Client: My target is a SnoaL-like domain-containing protein from Actinomycetes, possibly a single domain of it: MTHKEFFERYLHAGAISRNPDAVAELFAEDGVFEAPLVPEGHRLPRRLAGRAAIRDGIRQYHEGFDVPGTVNVQESKYALHTVDPDMFVAEIDTVFDLPDGQRTTMSFVQIFRLRDGRIARLRDYFGTARA

The starting minibinder is: SEEFLKRGGILSVVPTKVKDADGKPMVKVDVTFRLASGEIRTVTAITPDVPMTDDTIDEVVLAVAILFQHV

Predicted structure:
């Protein structure tokens, strides 16, 4: 399975399906999810260790769903950077047009470290812009 | 990829020709999903007025999916 195919499975399980069981199954049993830039008390914890904790934390996070506007495909970009067979980086700029005519960008980086075809560690660097 | 579109949960992808504020031709794309909960959601994307091939549709759905990660 290529890194692009793996990334697409991850997006389908989480983003499209909002299926915490499917997301958790992509992790190794002792896998770790981290979100180092989120503030204390954010609804997605900074660290979830083990498949069960990941399932429960992602389930809670999936209950939020609020698309602020229209996705601007032309201005949105992502790149997958293969480091070696067991590591890739997704570099992402998602742009959307707001109802008031403003344009905003959410930028984030996801570092996937794989082991035996599963995620051993995912570091998801996204920020919440408000204090 | 074509396999990404076939994995299920994507109910429809409906393109409509529109114009932006400057009169530039664009395509509005409404993507409708069935979530694992059974809930149905529609998200709108905007793209240049290009042919809606399978590859273009895949790019639109991927852009929407990438956004969905943190909204």
């Amino acid at each position: 399975m290529t890194h692009k195919e793996f990334f697409e499975r991850y997006l389908h399980a989480g983003a499209i399906s909002r299926n915490p069981d499917a997301v958790a199954e992509l992790f190794a049993e002792d896998g770790v999810f981290e979100a180092p830039l989120v503030p204390e008390g954010h609804r997605l914890p900074r660290r979830l260790a083990g498949r069960a904790a990941i399932r429960d934390g992602i389930r809670q996070y999936h209950e939020g769903f609020d698309v602020p506007g229209t996705v601007n495909v032309q201005e949105s970009k992502y790149a997958l950077h293969t480091v070696d067979p067991d590591m890739f980086v997704a570099e992402i700029d998602t742009v959307f047009d707001l109802p008031d005519g403003q344009r905003t960008t959410m930028s984030f980086v996801q570092i996937f470290r794989l082991r035996d075809g599963r995620i051993a560690r995912l570091r998801d660097y996204f920020g919440t812009a408000r204090a | 990829s074509e396999e990404f579109l076939k994995r299920g949960g994507i109910l429809s992808v409906v393109p409509t020709k529109v114009k932006d504020a400057d009169g530039k031709p664009m395509v509005k794309v409404d993507v409708t999903f069935r979530l694992a909960s059974g809930e149905i959601r529609t998200v709108t994307a905007i793209t240049p007025d290009v042919p809606m091939t399978d590859d273009t549709i895949d790019e639109v759905v991927l852009a929407v999916a990438i956004l969905f990660q943190h909204v």

What does the site look like?

Consultant: Structures and binding outcomes here are all computed from models of the complex, not measured. The binder's second helix lies against a largely hydrophobic surface that includes target F7, L11, F65, I92 and F96. Its third strand forms backbone hydrogen bonds with target V71 and V73, its first helix sits by target E8 and H12, and its tail reaches target Y61 and D124.

Client: What does H70->D do in the binder's tail?

Consultant: Predicted affinity falls sharply. H70 hydrogen-bonds to target Y61 and D124 and rests against target F108 and F126, whereas the mutant has no reliable bound model. A carboxylate probably suits neither the nearby acid nor the aromatic rings.

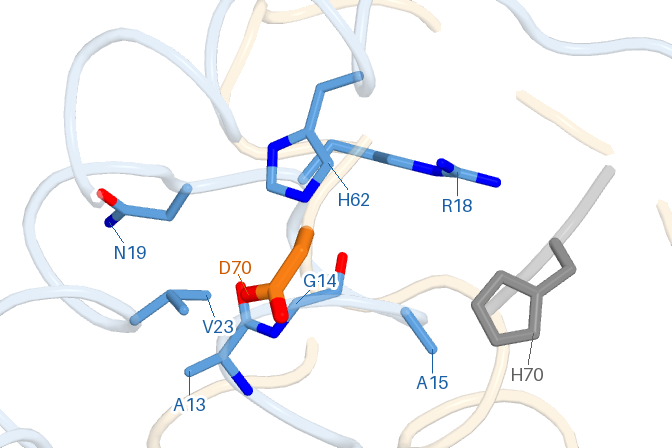
H70->D laid onto the earlier pose, with the old side chain gray, the new one orange and target residues, including A15, R18 and H62, blue. Dashes in these pictures mark polar contacts in a single prediction; only those that persist from model to model count as bonds in the text.

Client: And F68->E in the second helix?

Consultant: This is a far poorer predicted binder than the start. F68 lies against target A15, F65 and V67, and its backbone hydrogen-bonds to target R18. The mutant cannot be placed confidently, plausibly because burying a charge in that nonpolar patch is costly.

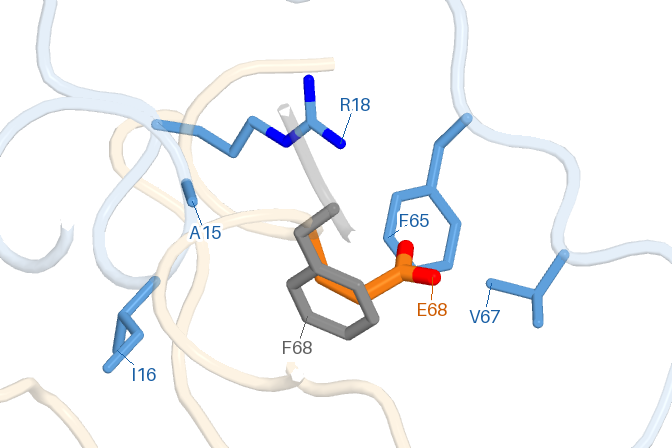
F68->E overlaid on the earlier pose, with target A15, R18, F65 and V67.

Client: How does A45->Y fare in the third strand?

Consultant: It is far inferior by the score. A45 touches target V71 and lies between the binder residues that pair with the target backbone. Tyrosine yields no dependable pose, and its ring may hold the backbones apart.

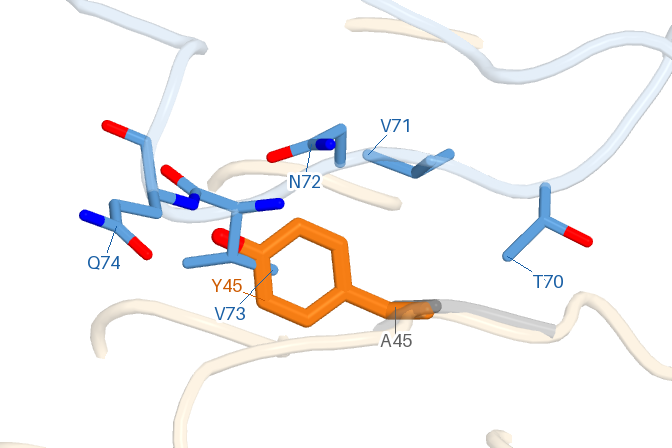
A45->Y on the earlier pose, alongside target T70 through Q74.

Client: What about the smaller A45->V?

Consultant: Predicted affinity again falls steeply. Alanine's fit against target V71 gives way to an uncertain placement of the binder. Valine adds only two methyl groups, which suggests very little room here.

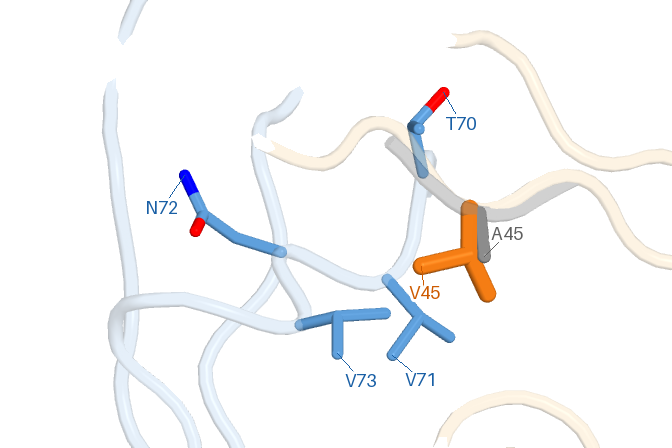
A45->V on the earlier pose, alongside target T70 through V73.

Client: What happens with I66->M in the second helix?

Consultant: The mutant is a better predicted binder and becomes the current lead. Methionine meets the same target residues as isoleucine: F7, L11, Y78 and I92. Binder A63 gains target V73 and binder A65 gains target L11, while losses include the bond from binder H70 to target D124. The flexible chain may let the helix settle differently.

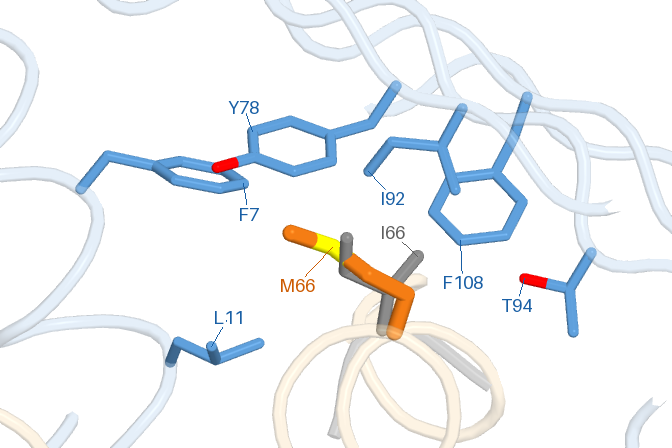
I66->M among target F7, L11, Y78 and I92.

Client: And V64->T in the same helix?

Consultant: Predicted affinity is about level with the current lead, so valine stays. Valine rests on target V71, which the similarly shaped but more polar threonine only grazes. Binder L67 picks up target F65, perhaps compensating.

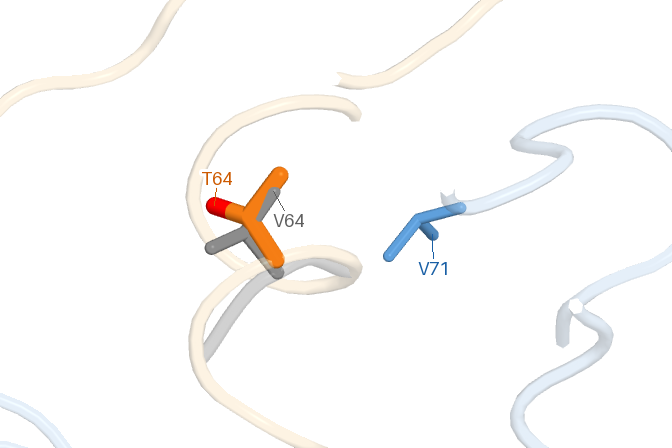
V64->T beside target V71.

Client: What about R7->Q in the first helix together with H70->I in the tail?

Consultant: The pair is inferior by the score. R7 contacts target R9 and H12; glutamine removes the like-charge pairing with that arginine but only brushes the histidine. I70 still touches target Y61 and F126, but loses the hydrogen bond to that tyrosine and the contacts with target F65 and F108. Either mutation could be responsible, since neither appears alone.

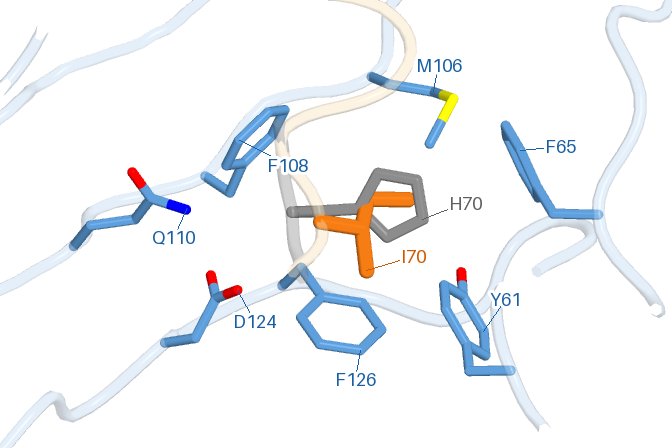
H70->I with target Y61, F65, F108, D124 and F126.

Client: How does A65->L do in the second helix?

Consultant: Predicted affinity falls. Leucine keeps alanine's contacts with target L11 and I16 and adds target A15, but binder F4 loses target L11 and I16. The extra bulk seems to disturb neighboring packing.

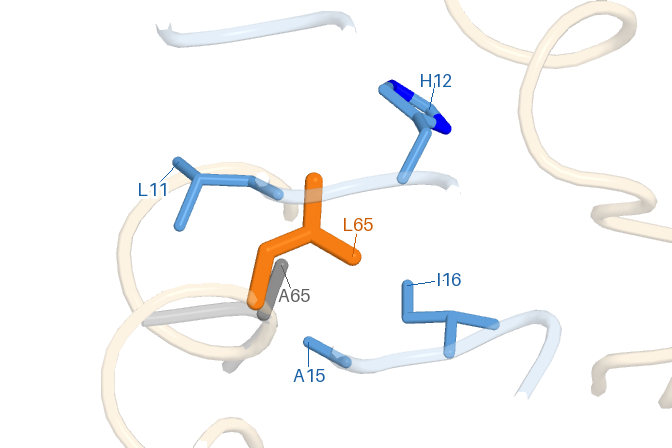
A65->L against target L11, H12, A15 and I16.

Client: And A65->W?

Consultant: That makes a much poorer predicted binder. Where alanine nestles against target L11 and I16, tryptophan gives no trustworthy arrangement. Taken with leucine, this suggests a penalty that grows with size.

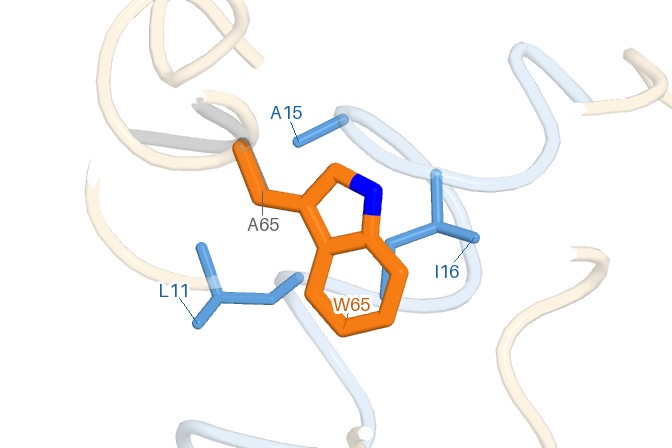
A65->W with target L11, A15 and I16.

Client: Back in the third strand, what does A45->M give?

Consultant: A large fall in predicted affinity, with no convincing pose to replace alanine's contact with target V71. Aromatic, branched and flexible replacements all fare badly, so volume is the likely problem.

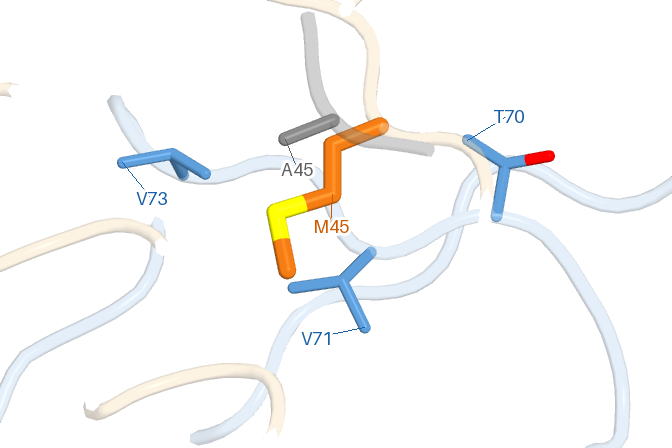
A45->M near target T70, V71 and V73.

Client: What about A36->L, in the loop after the second strand?

Consultant: By the score, it is far inferior. A36 makes a backbone hydrogen bond with target S17 and touches target N19. The mutant's placement is unresolved; a branched, greasy side chain may suit this polar edge poorly.

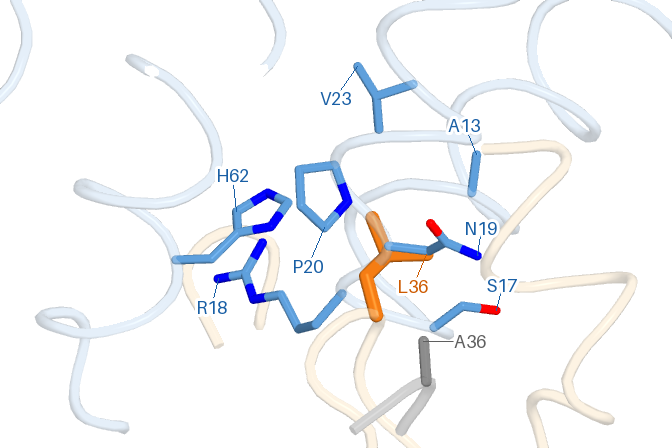
A36->L superimposed on the earlier pose, near target S17, R18 and N19.

Client: And G8->H in the first helix?

Consultant: It is a poorer predicted binder than the current lead. Glycine's backbone hydrogen bond to target H12 is replaced by packing against target H12 and I16. Meanwhile, binder F4 loses target L11 and I16, and binder R7 loses target H12. The new contacts apparently do not repay those losses.

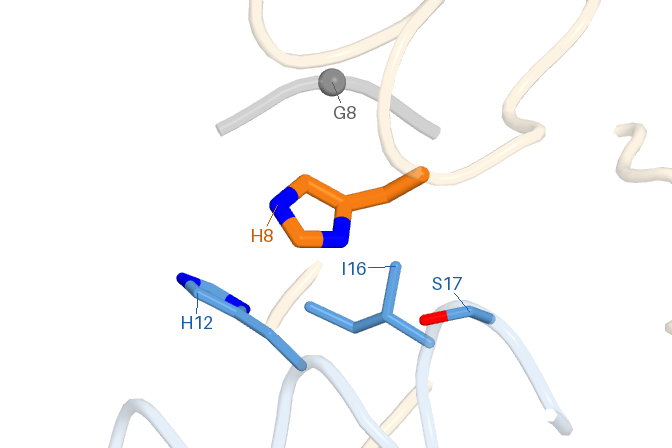
G8->H beside target H12, I16 and S17.

Client: How about G8->M?

Consultant: Predicted affinity rises, and this mutant becomes the current lead. Methionine also gives up the backbone bond, and binder F4 and R7 lose the same contacts, but it reaches target L11 and I16, while binder L62 gains target Y78. A flexible nonpolar chain probably suits this patch better than a polar ring.

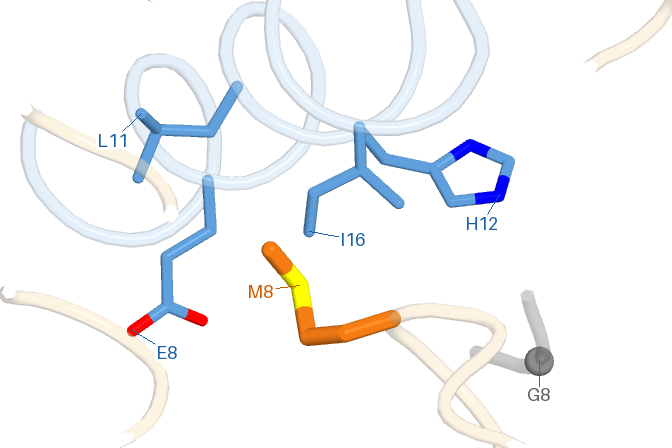
G8->M with the old binder laid onto the new pose, near target E8, L11, H12 and I16.

Client: What does A36->H do in the loop?

Consultant: The two are comparable by the score, and alanine stays. Histidine preserves the backbone bond with target S17 and the contact with target N19, to which it adds a hydrogen bond. Size alone therefore seems not to explain the leucine result; polarity or shape may matter more.

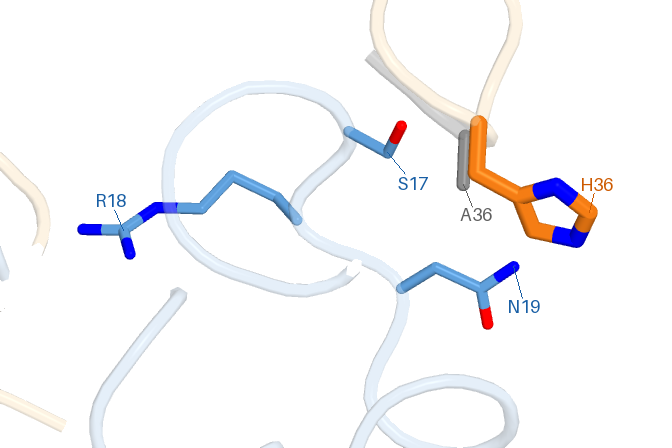
A36->H next to target S17, R18 and N19.

Client: And F4->H in the first helix?

Consultant: Predicted affinity falls a long way. In the current lead F4 only skims target E8, and histidine makes no consistent target contact, so direct contacts hardly explain the drop. Binder R7 loses a salt bridge to target E8, binder M8 loses target L11, and binder L35 loses target S17. Phenylalanine may help position the helix.

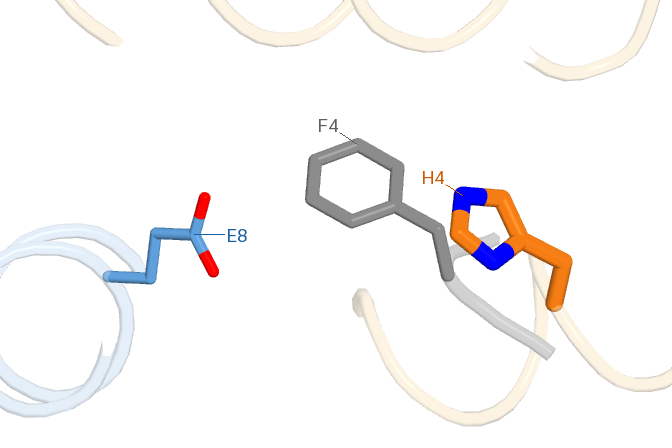
F4->H near target E8.

Client: What about F68->L in the second helix?

Consultant: It is superior by the score and is carried forward. Leucine retains target A15 and F65 and the backbone bond to target R18, but lets go of target V67. Binder F33 gains target F65 and binder A65 regains target L11, while binder M8 and Q69 shed contacts. Unlike glutamate, leucine keeps the patch nonpolar, and its smaller size may let neighbors settle closer.

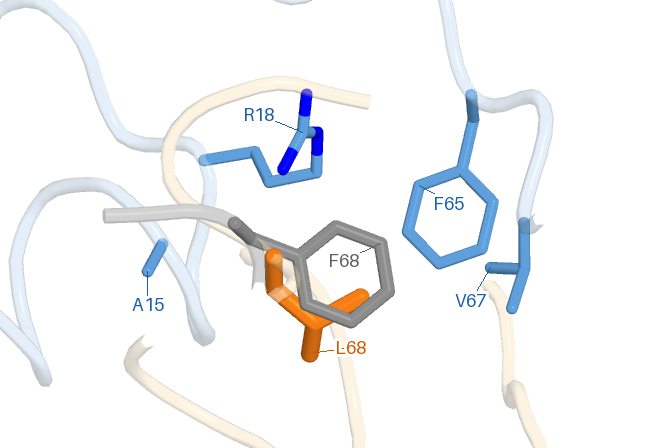
F68->L with target A15, R18, F65 and V67.

Client: How do M66->I and L67->A fare together in that helix?

Consultant: They give a better predicted binder, which becomes the current lead. The restored isoleucine still meets target F7, L11, Y78 and I92, and alanine keeps leucine's partners, target V71, T94 and F96. These unchanged contacts do not explain the gain. The helix may seat more easily, but neither mutation can take the credit alone, and the earlier comparison at binder position 66 involves different neighbors.

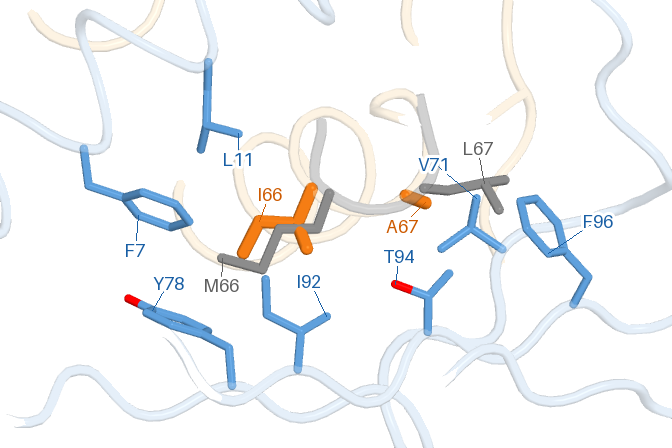
M66->I and L67->A among target F7, L11, V71, Y78, I92, T94 and F96.

Client: What does V71->Q do at the binder's C-terminus?

Consultant: Predicted affinity hardly moves, so valine remains. Valine touches target F65 and V67; glutamine instead meets target P68 and F96 and forms a backbone hydrogen bond with target D66. The terminus seems able to trade one set of contacts for another.

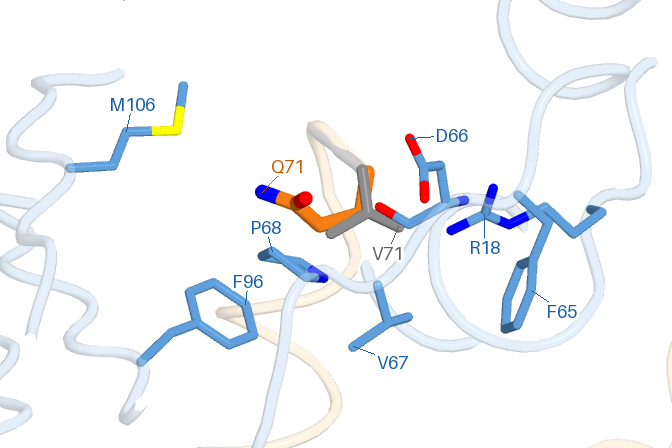
V71->Q with target F65, D66, V67, P68 and F96.

Client: And R41->K in the third strand?

Consultant: It is about as good a predicted binder, and the current lead keeps arginine. Both long, positively charged side chains lie against target F65, which probably explains the tie. Binder V43 also gains that contact, without evident benefit.

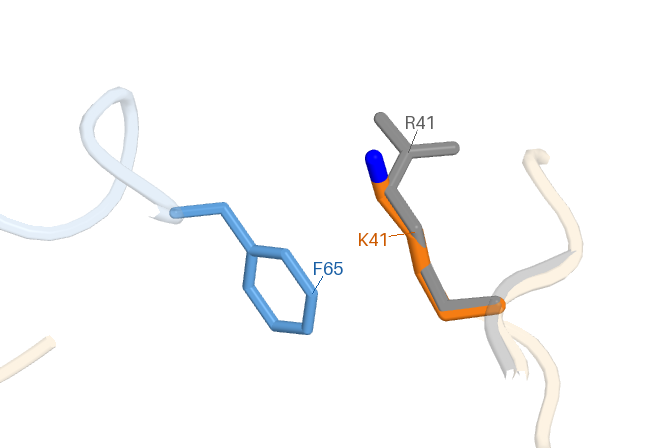
R41->K against target F65.

Client: Which design is best overall?

Consultant: The one carrying G8->M, L67->A and F68->L, with binder position 66 back at isoleucine. It is far superior to the start by the score, and its interface is confidently predicted. Its sequence is: SEEFLKRMGILSVVPTKVKDADGKPMVKVDVTFRLASGEIRTVTAITPDVPMTDDTIDEVVLAVAIALQHV

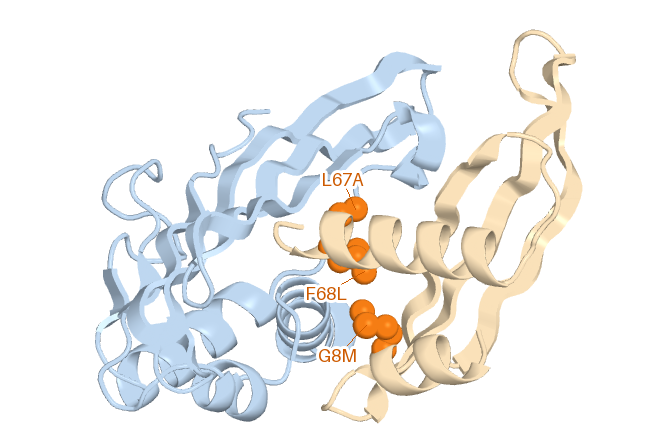
The whole final complex, with the target pale blue, the binder pale orange and side chains that differ from the start as orange spheres.

Client: So what does this target want from a binder?

Consultant: The predictions favor a second helix with a nonpolar face of carefully limited bulk. That means isoleucine or methionine at binder position 66, depending on its neighbors, alanine at 65, and leucine at 68, with A67 doing well alongside I66. They also favor a third strand whose T44 and I46 pair with the target backbone, with a small A45 between them.

In the binder's first helix, the preference is for phenylalanine at 4 and a flexible hydrophobic residue such as methionine at 8. The best model also keeps hydrogen bonds from binder Q69 to target Q110 and from binder H70 to target Y61 and D124. There is some freedom elsewhere, as the binder tolerates H36, K41, T64 and Q71 individually.

The predictions disfavor larger side chains at binder positions 45 and 65, acids at 68 and 70, histidine at 4 and 8, and leucine at 36.